# Shaping an antibody Fv against an Hsp20 family protein

The starting design is an antibody Fv whose two chains meet around a turn between strands of its target, an Hsp20/alpha crystallin family protein from Lentisphaerota. Nothing here is measured: all structures and binding effects are computed predictions.

Target sequence: MNEEVKKNEQYMEVLPAADIIDDEKNAVISLEVPGANAQTVTVEVKDQILSMEARSSLTWHGMPLLYKRSFQLSDAVDVENISAKTQDGVLTVTLPKSERAKVHRIQVQ

Starting design: VH: QVQLKESGPDLVQPSQTLSLTCTVSGFSLTSYLVHWVRQPPGKGLEWVGTLFRSGNAIYNSALKSRLSISRDTSKNQVFLKLSSLETEDTAMYYCTRREDDEDDPSGMDYWGQGTSVTVSS VL: DIQMTQTTSSLSASLGDRVTFSCRASQDISKYLNWYQQKPDGTVKLLIFYTSNLQSGVPSRFSGSGSGTDYSLTIANLEQEDFATYFCQQDYPLSLTFGSGTKLEIK

Backbone model:
Amino acid sequence: MNEEVKKNEQYMEVLPAADIIDDEKNAVISLEVPGANAQTVTVEVKDQILSMEARSSLTWHGMPLLYKRSFQLSDAVDVENISAKTQDGVLTVTLPKSERAKVHRIQVQ
Amino acid sequence: QVQLKESGPDLVQPSQTLSLTCTVSGFSLTSYLVHWVRQPPGKGLEWVGTLFRSGNAIYNSALKSRLSISRDTSKNQVFLKLSSLETEDTAMYYCTRREDDEDDPSGMDYWGQGTSVTVSS
Amino acid sequence: DIQMTQTTSSLSASLGDRVTFSCRASQDISKYLNWYQQKPDGTVKLLIFYTSNLQSGVPSRFSGSGSGTDYSLTIANLEQEDFATYFCQQDYPLSLTFGSGTKLEIK
């Protein structure tokens, strides 16, 4: 086995730091992913679990970094309208709240 | 041959911004990681942040809201800016380097002599 | 963040003694553990990197060992120049954390 080839296939997995802001309309997750960009980030939702992976251009002890993190989403999230963007090493995921999670005031006669 | 030297003001006031410079020689900033480390009087060493070979930086979580590390590769300089200074930021500030080699793990092999910073009202 | 604990703040020893410094990490750091010597004038010197590798120019009376969360530095046959403060430091990604240091004093 070529040691150089095996090392090139290895990543150092890192849990990125996250901040979550939740309000009436949206929850916003901000993840610190230095050295990653939109071409190296994957964000997926399955079974109410949001999962992200991001390859970084940064290395630590010569190994490239791989950010991985997952979040359990509430039923209030409108999964079909989730958006994500990267800027300056921050991945921002916006989780809008669904219409069924809003308060519907019913008139009483 | 390899040298790192810290410079900057020795006395600053609270709420101001500290600006320090690490001038390097004998190696390239695009080949080594550079760290800022500080030591409050009578206390231990505390990592402040790291500048990667790419120019990206990471920071100690306790300081990151006030901290910026950057470089000028043409002048062989690494910069530290720490805003909203508090008296607890009084410390000796060091810059140091580390090789980033998968085959040869290493530590911080060359250190600057440090520069003393006092934050006093 | 990974916490590094050096529970002993100071040790007293005599010339020629053997001393061992202990360092514990709050999680497995996969041997990414370094040791530094700080002299009273503030100069800092790398002694040991990656648990047990001796930095060039460091005398062979220094040695390091450990794995997982528990690490140690040993100095055999203490000499006058060895009376200093010793810090452990982890550089498992993406942070660096130092122990609080252990000062070695002449008895």

Numbering runs sequentially along each chain. Binder residues are marked VH or VL, and unmarked residues belong to the target.

The target's Trp60 lies among VH Leu33, VH Phe52, VH Ile58 and the CDR-L3 loop. Its neighbours Thr59, His61 and Gly62 form hydrogen bonds with CDR-H3. To either side, CDR-H2 covers Leu58 and VL reaches Met12, Val14 and Leu65. Each trial alters the running best, which at first is this design.

## The rim from Ser57 to Gly62

Q: VH Ser54, in CDR-H2, only grazes Leu58. What does VH S54K do?

A: It is expected to enhance affinity and joins the running best. The lysine brushes Ser57 and Leu58, while VL Pro93 gains contact with Val14. Its longer reach may help, though such light contacts explain little.

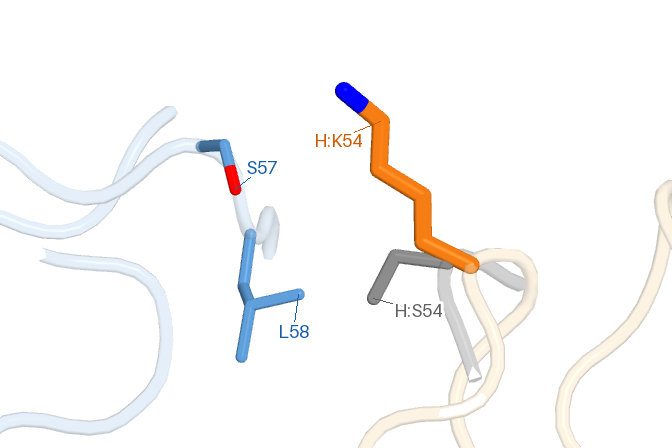
VH S54K beside Ser57 and Leu58, with the old side chain gray, the new one orange and target residues blue. In every panel, a dashed line is a polar contact in that particular model; only those that persist from model to model count as bonds in the text.

Q: VH Ser106, in CDR-H3, lies at the fringe of His61. How does VH S106D fare?

A: Predicted affinity is about the same, so serine stays. Aspartate is equally peripheral, probably too distant for its charge to matter.

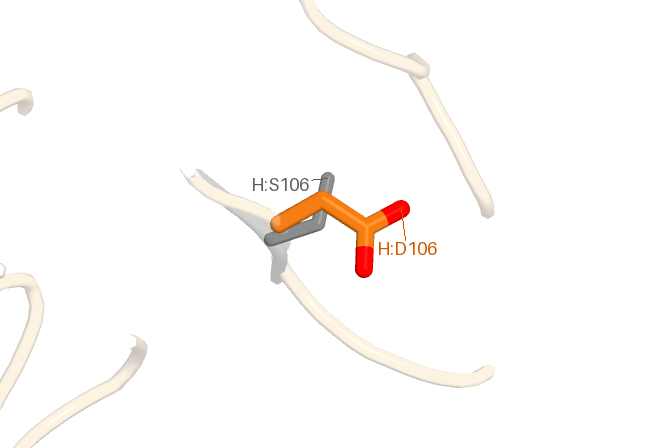
VH S106D, with no target residue near enough to draw.

Q: VH Arg53, in CDR-H2, hydrogen-bonds to Thr59. What follows from VH R53Q?

A: The substitution is expected to enhance affinity and is kept. Glutamine makes no lasting target contact, and VL Leu94 loses Val14, so the contacts do not explain the gain. Removing a positive charge beside VH Lys54 may help.

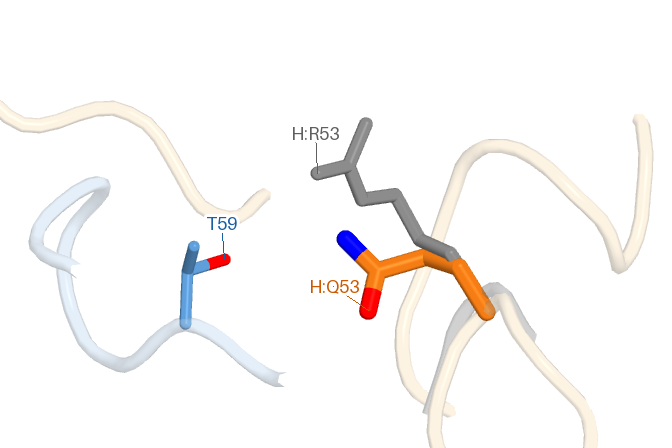
VH R53Q with Thr59.

Q: VH Glu102, in CDR-H3, rests against Gly62. VL Asp91, in CDR-L3, hydrogen-bonds to Trp60 and His61. What if VH E102Y and VL D91P come together?

A: The pair is expected to reduce affinity greatly and is dropped. No reliable binding pose emerges. Proline restricts the backbone and lacks an amide hydrogen, so it could disrupt those bonds, but the tyrosine may also contribute.

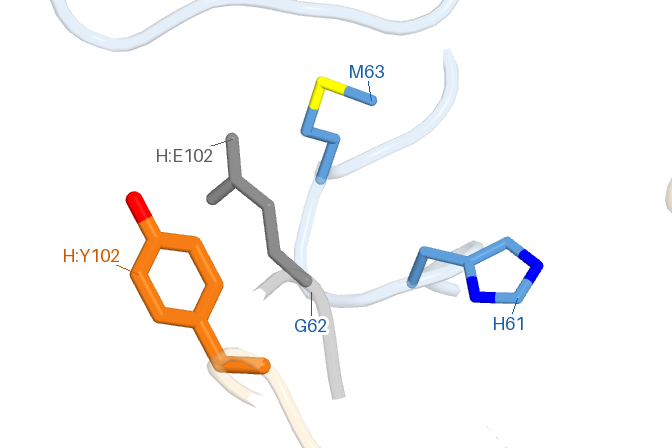
VH E102Y with His61, Gly62 and Met63.

## Around Trp60 and His61

Q: VL Tyr32, in CDR-L1, lies against Met12 and His61. What happens with VL Y32N?

A: This is expected to reduce affinity sharply, so tyrosine stays. Asparagine hydrogen-bonds to His61 but gives up the ring's packing, and VH Lys54 loses a hydrogen bond to the Ser57 backbone. A small polar group seems a poor replacement for a broad surface.

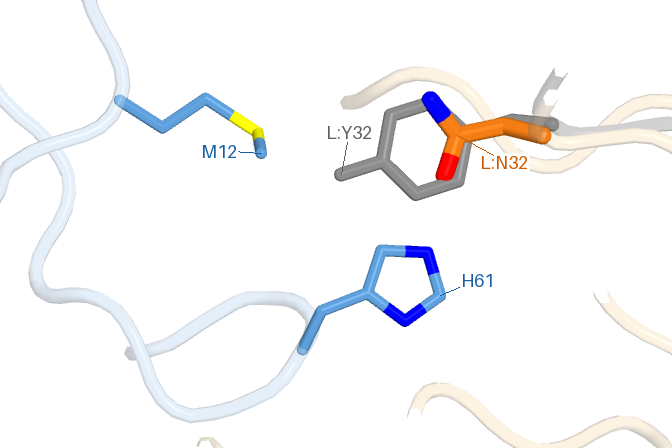
VL Y32N with Met12 and His61.

Q: And VL Y32F, which removes the hydroxyl from that ring beside Met12 and His61?

A: Affinity is expected to hold steady, and the running best is unchanged. Phenylalanine keeps both contacts. Together with the asparagine result, this suggests that the ring matters and the hydroxyl is dispensable.

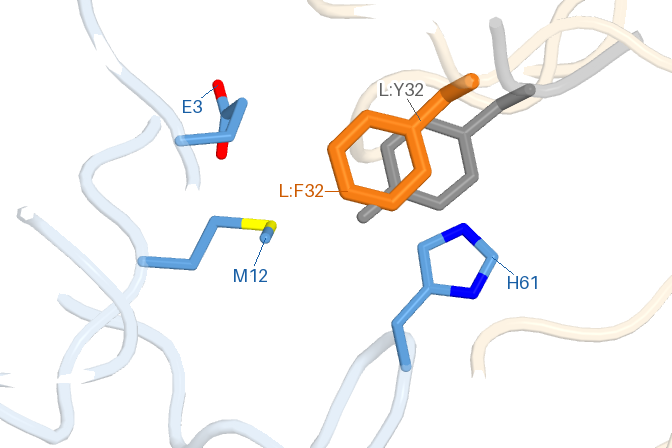
VL Y32F with Glu3, Met12 and His61.

Q: VH Asp100, in CDR-H3, hydrogen-bonds to Thr59 and the backbone of His61 and Gly62, while nestling against Trp60 and His61. What does VH D100S bring?

A: It is expected to reduce affinity and is set aside. Serine holds no steady contact, and VH Leu33 loses Trp60. Though polar, serine is probably too short to span the turn as the carboxylate does.

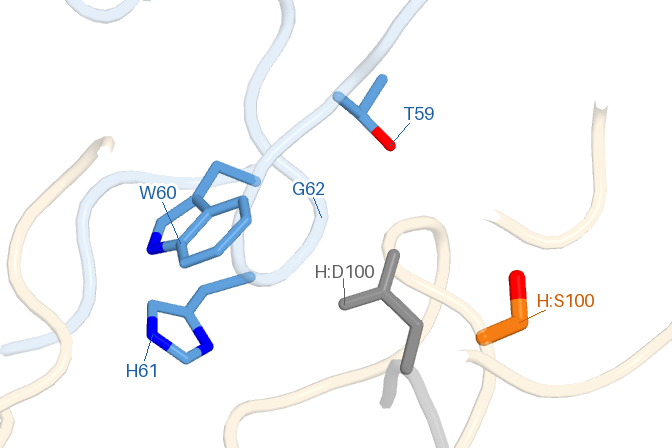
VH D100S with Thr59, Trp60, His61 and Gly62.

Q: VL Ser95, in CDR-L3, just brushes Trp60. How does VL S95L compare?

A: Little change in affinity is predicted, and it is not adopted. Leucine finds no lasting partner, suggesting that its bulk misses the target. Elsewhere, VL Leu94 regains Val14 while VH Ile58 loses Trp60.

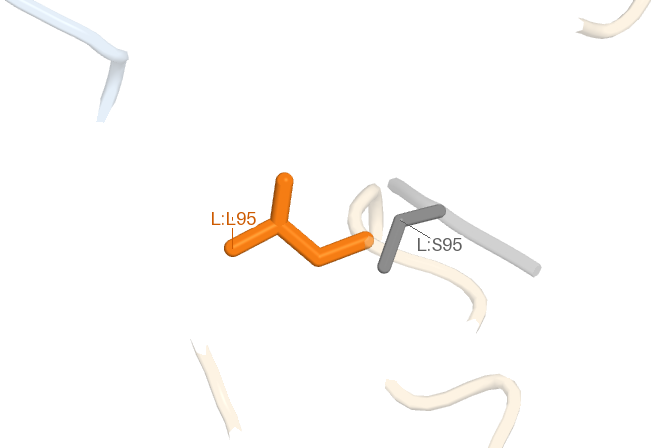
VL S95L, with no target residue near enough to draw.

Q: VL Tyr92, in the same loop, also skims Trp60. What about VL Y92E?

A: Glutamate is expected to reduce affinity, so tyrosine remains. The new residue still skims Trp60 and VL Pro93 gains Leu65, but VH Ile58 and VL Leu94 both lose Trp60. A charge here may unsettle the tryptophan's nonpolar surroundings.

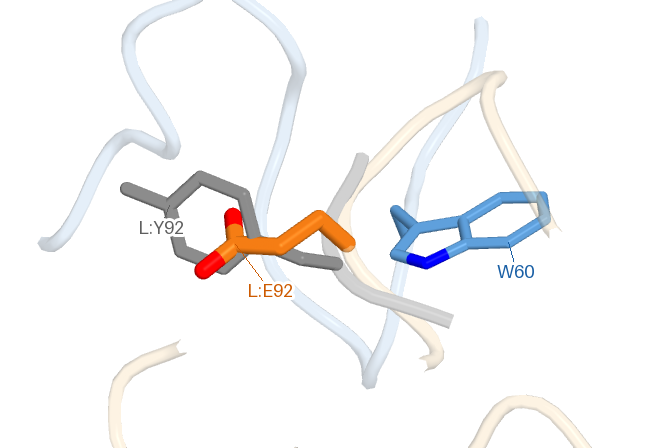
VL Y92E with Trp60.

Q: VH D100V puts a branched hydrocarbon where aspartate bonds to Thr59, His61 and Gly62. What results?

A: It is expected to reduce affinity and is discarded. Valine only grazes Thr59, and VH Leu33 again loses Trp60. The likely cause is that valine's side chain cannot form hydrogen bonds.

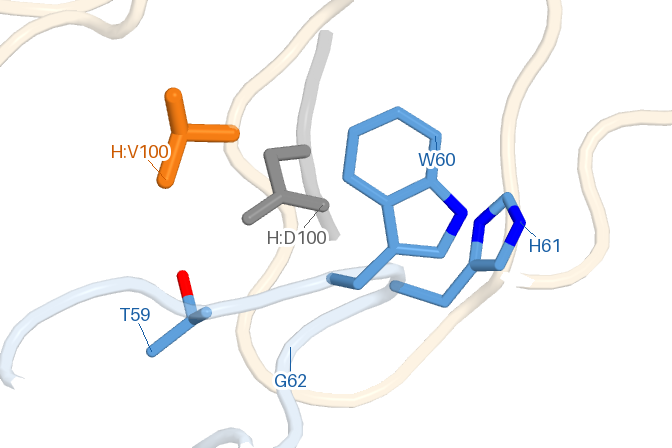
VH D100V with Thr59, Trp60, His61 and Gly62.

Q: What if VH D100G removes the side chain facing that turn altogether?

A: This too is expected to reduce affinity, and aspartate stays. Glycine has no stable target contact, and VH Leu33 loses Trp60, although VL Leu94 gains Val14. Flexibility apparently cannot replace the aspartate's bonds.

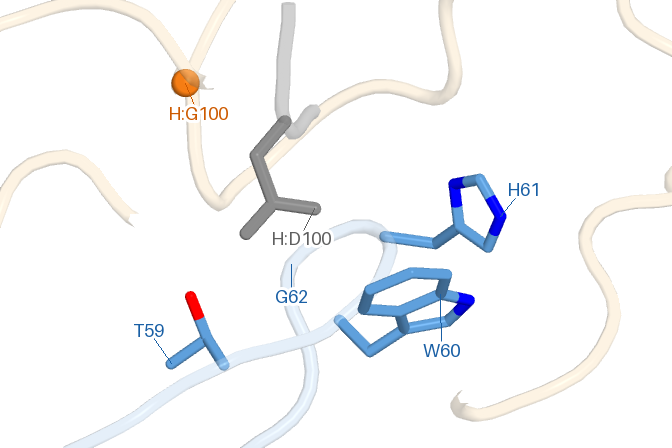
VH D100G with Thr59, Trp60, His61 and Gly62.

## CDR-H2, CDR-L3 and their neighbours

Q: VH Thr50, in CDR-H2, has no steady target contact, and VL Ser95 lightly meets Trp60. What do VH T50M and VL S95G do together?

A: They are expected to enhance affinity, and both enter the running best. Methionine settles against Trp60, while glycine stays marginal. New packing joins VH Phe52 to Leu65, VL Asp91 to Trp60 and VL Tyr92 to Met12. Meanwhile, VH Ile58 and VL Pro93 lose their packing with Trp60, and VH Glu102 with Gly62. Methionine may fill a gap while glycine lets the loop adjust, but neither is tested alone.

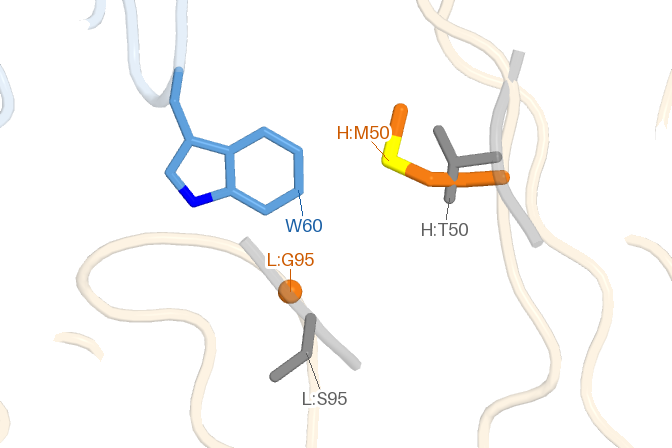
VH T50M and VL S95G with Trp60.

Q: VH Ile58, in CDR-H2, now only grazes Pro34. What does trimming it with VH I58V do?

A: The trim is expected to reduce affinity and is not kept. Valine still grazes Pro34, but VH Phe52 loses Leu65 and VH Asp100 loses Trp60. Isoleucine may brace the residues that meet the target.

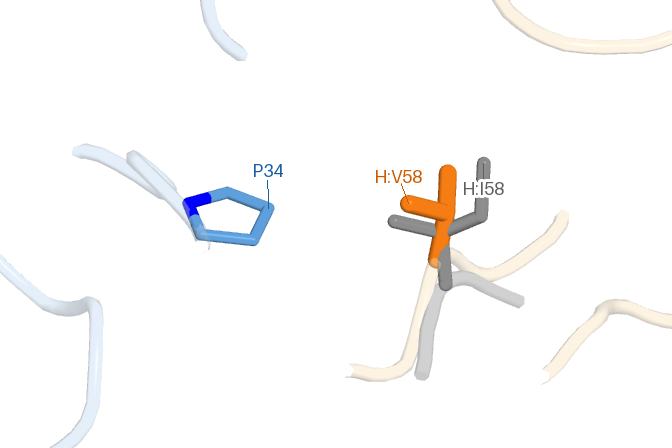
VH I58V with Pro34.

Q: VL Asp91 bonds to Trp60 and His61 through its backbone and to His61 through its side chain, and also leans on Trp60. How does VL D91S fare?

A: Serine is expected to enhance affinity and is carried forward. The hydrogen bonds persist, although the packing against Trp60 goes. A neutral hydroxyl may do the same job without the cost of burying a charge.

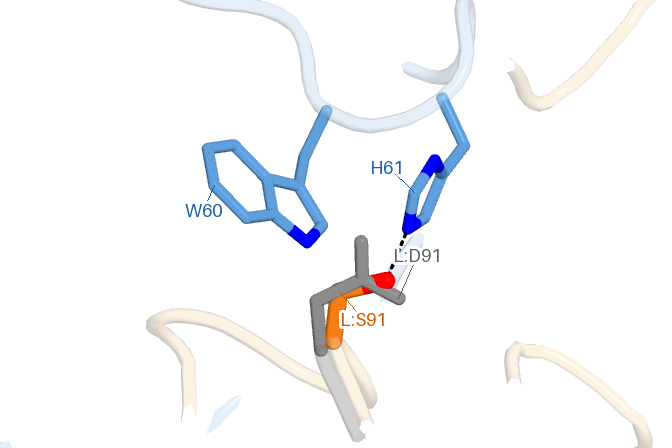
VL D91S with Trp60 and His61.

Q: VH Lys54 now rests on Leu58, and VL Tyr92 on Met12. What comes of VH K54W with VL Y92E?

A: Together they are expected to reduce affinity greatly, and neither is kept. The complex has no dependable pose from which to read contacts. VL Y92E is unfavourable alone in an earlier design and may contribute, but the tryptophan's share is unknown.

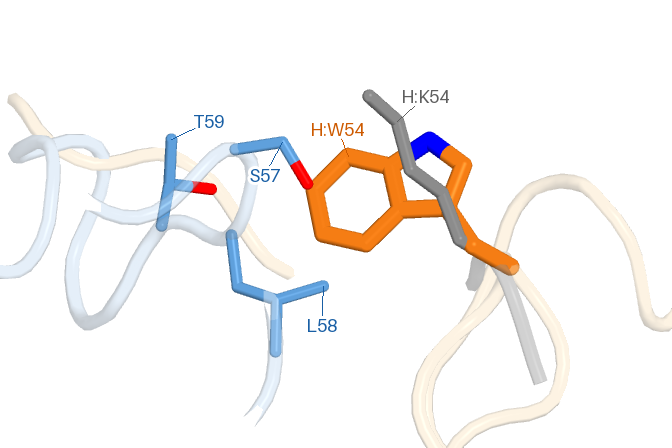
VH K54W, laid onto the earlier design's pose, with Ser57, Leu58 and Thr59.

Q: With VL Tyr92 against Met12, what does VL Y92F change?

A: Predicted affinity is essentially unchanged, so the running best stands. Phenylalanine keeps the Met12 contact, which suggests that the ring supplies it.

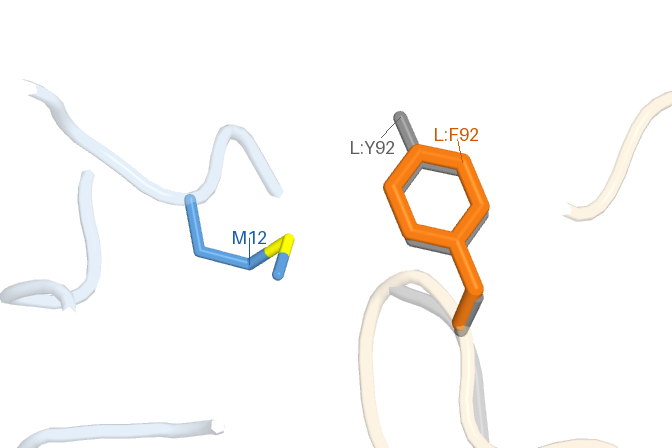
VL Y92F with Met12.

Q: VH Asp100 bonds to Thr59, His61 and Gly62. VL Pro93, in CDR-L3, touches Met12 and bonds to Trp60 through its backbone. What of VH D100L with VL P93V?

A: This pair is expected to reduce affinity severely and is dropped. No trustworthy pose is found. Losing the carboxylate probably hurts, as in the other VH Asp100 substitutions, and losing proline's rigidity may add to it, but the effects cannot be separated.

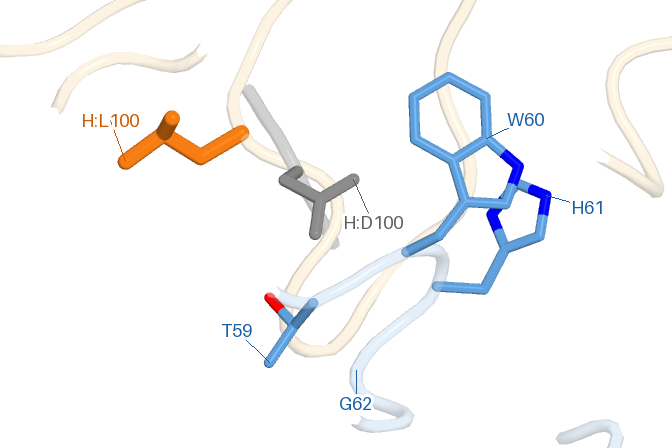
VH D100L with Thr59, Trp60, His61 and Gly62.

Q: VH Asn56, in CDR-H2, sits against Leu58. What happens with VH N56Y?

A: It is expected to reduce affinity, so asparagine stays. Tyrosine keeps Leu58 and adds Pro34 and Gly35, but the framework residue VH Lys64 loses a salt bridge to Asp19. The larger ring may shift this edge of the interface, costing more than it adds.

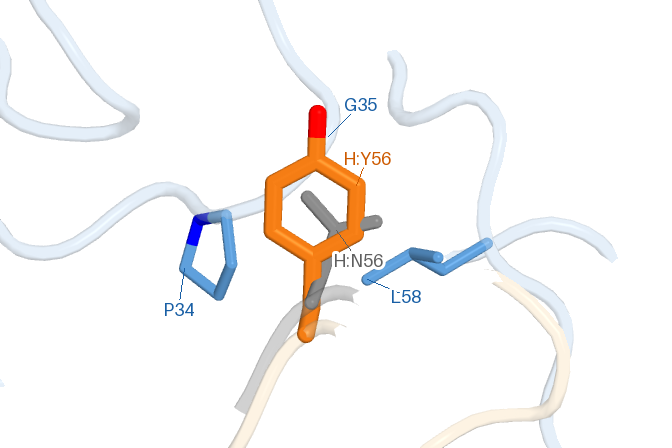
VH N56Y with Pro34, Gly35 and Leu58.

## The whole interface

The overall best design carries VH T50M, R53Q and S54K with VL D91S and S95G. Together, these substitutions are expected to enhance affinity greatly over the start.

Final design: VH: QVQLKESGPDLVQPSQTLSLTCTVSGFSLTSYLVHWVRQPPGKGLEWVGMLFQKGNAIYNSALKSRLSISRDTSKNQVFLKLSSLETEDTAMYYCTRREDDEDDPSGMDYWGQGTSVTVSS VL: DIQMTQTTSSLSASLGDRVTFSCRASQDISKYLNWYQQKPDGTVKLLIFYTSNLQSGVPSRFSGSGSGTDYSLTIANLEQEDFATYFCQQSYPLGLTFGSGTKLEIK

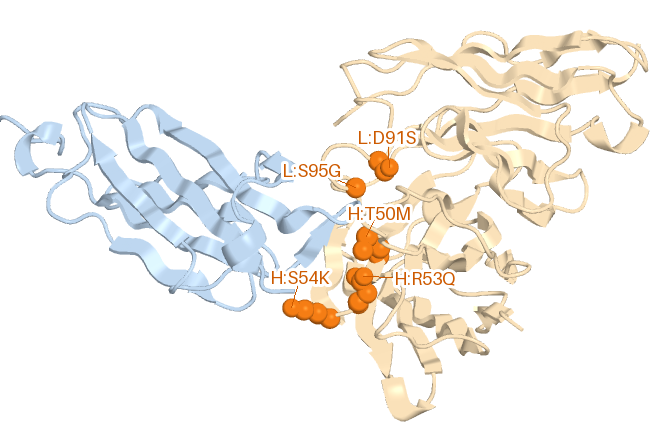
The final complex, with the target pale blue, the binder pale orange and side chains that differ from the start as orange spheres.

The predictions favor a nonpolar enclosure for Trp60, built from VH Leu33, VH Met50, VH Phe52, VL Leu94 and VL Leu96, with VH Ile58 as a likely support. The evidence for VH Met50 comes only alongside VL Gly95.

Along the turn from Thr59 to Gly62, they favor well-placed hydrogen bonds from aspartate at VH 100 and a small, neutral serine at VL 91, with VH Arg98 also bonding to His61. Aromatic rings at VL 32 and VL 92 suit Met12, and either tyrosine or phenylalanine serves. At the rim, glutamine is preferred at VH 53 and lysine at VH 54.

They argue against removing the VH Asp100 carboxylate or the VL Tyr32 ring, placing an acid at VL 92, shortening VH Ile58, or putting a bulky ring at VH 56.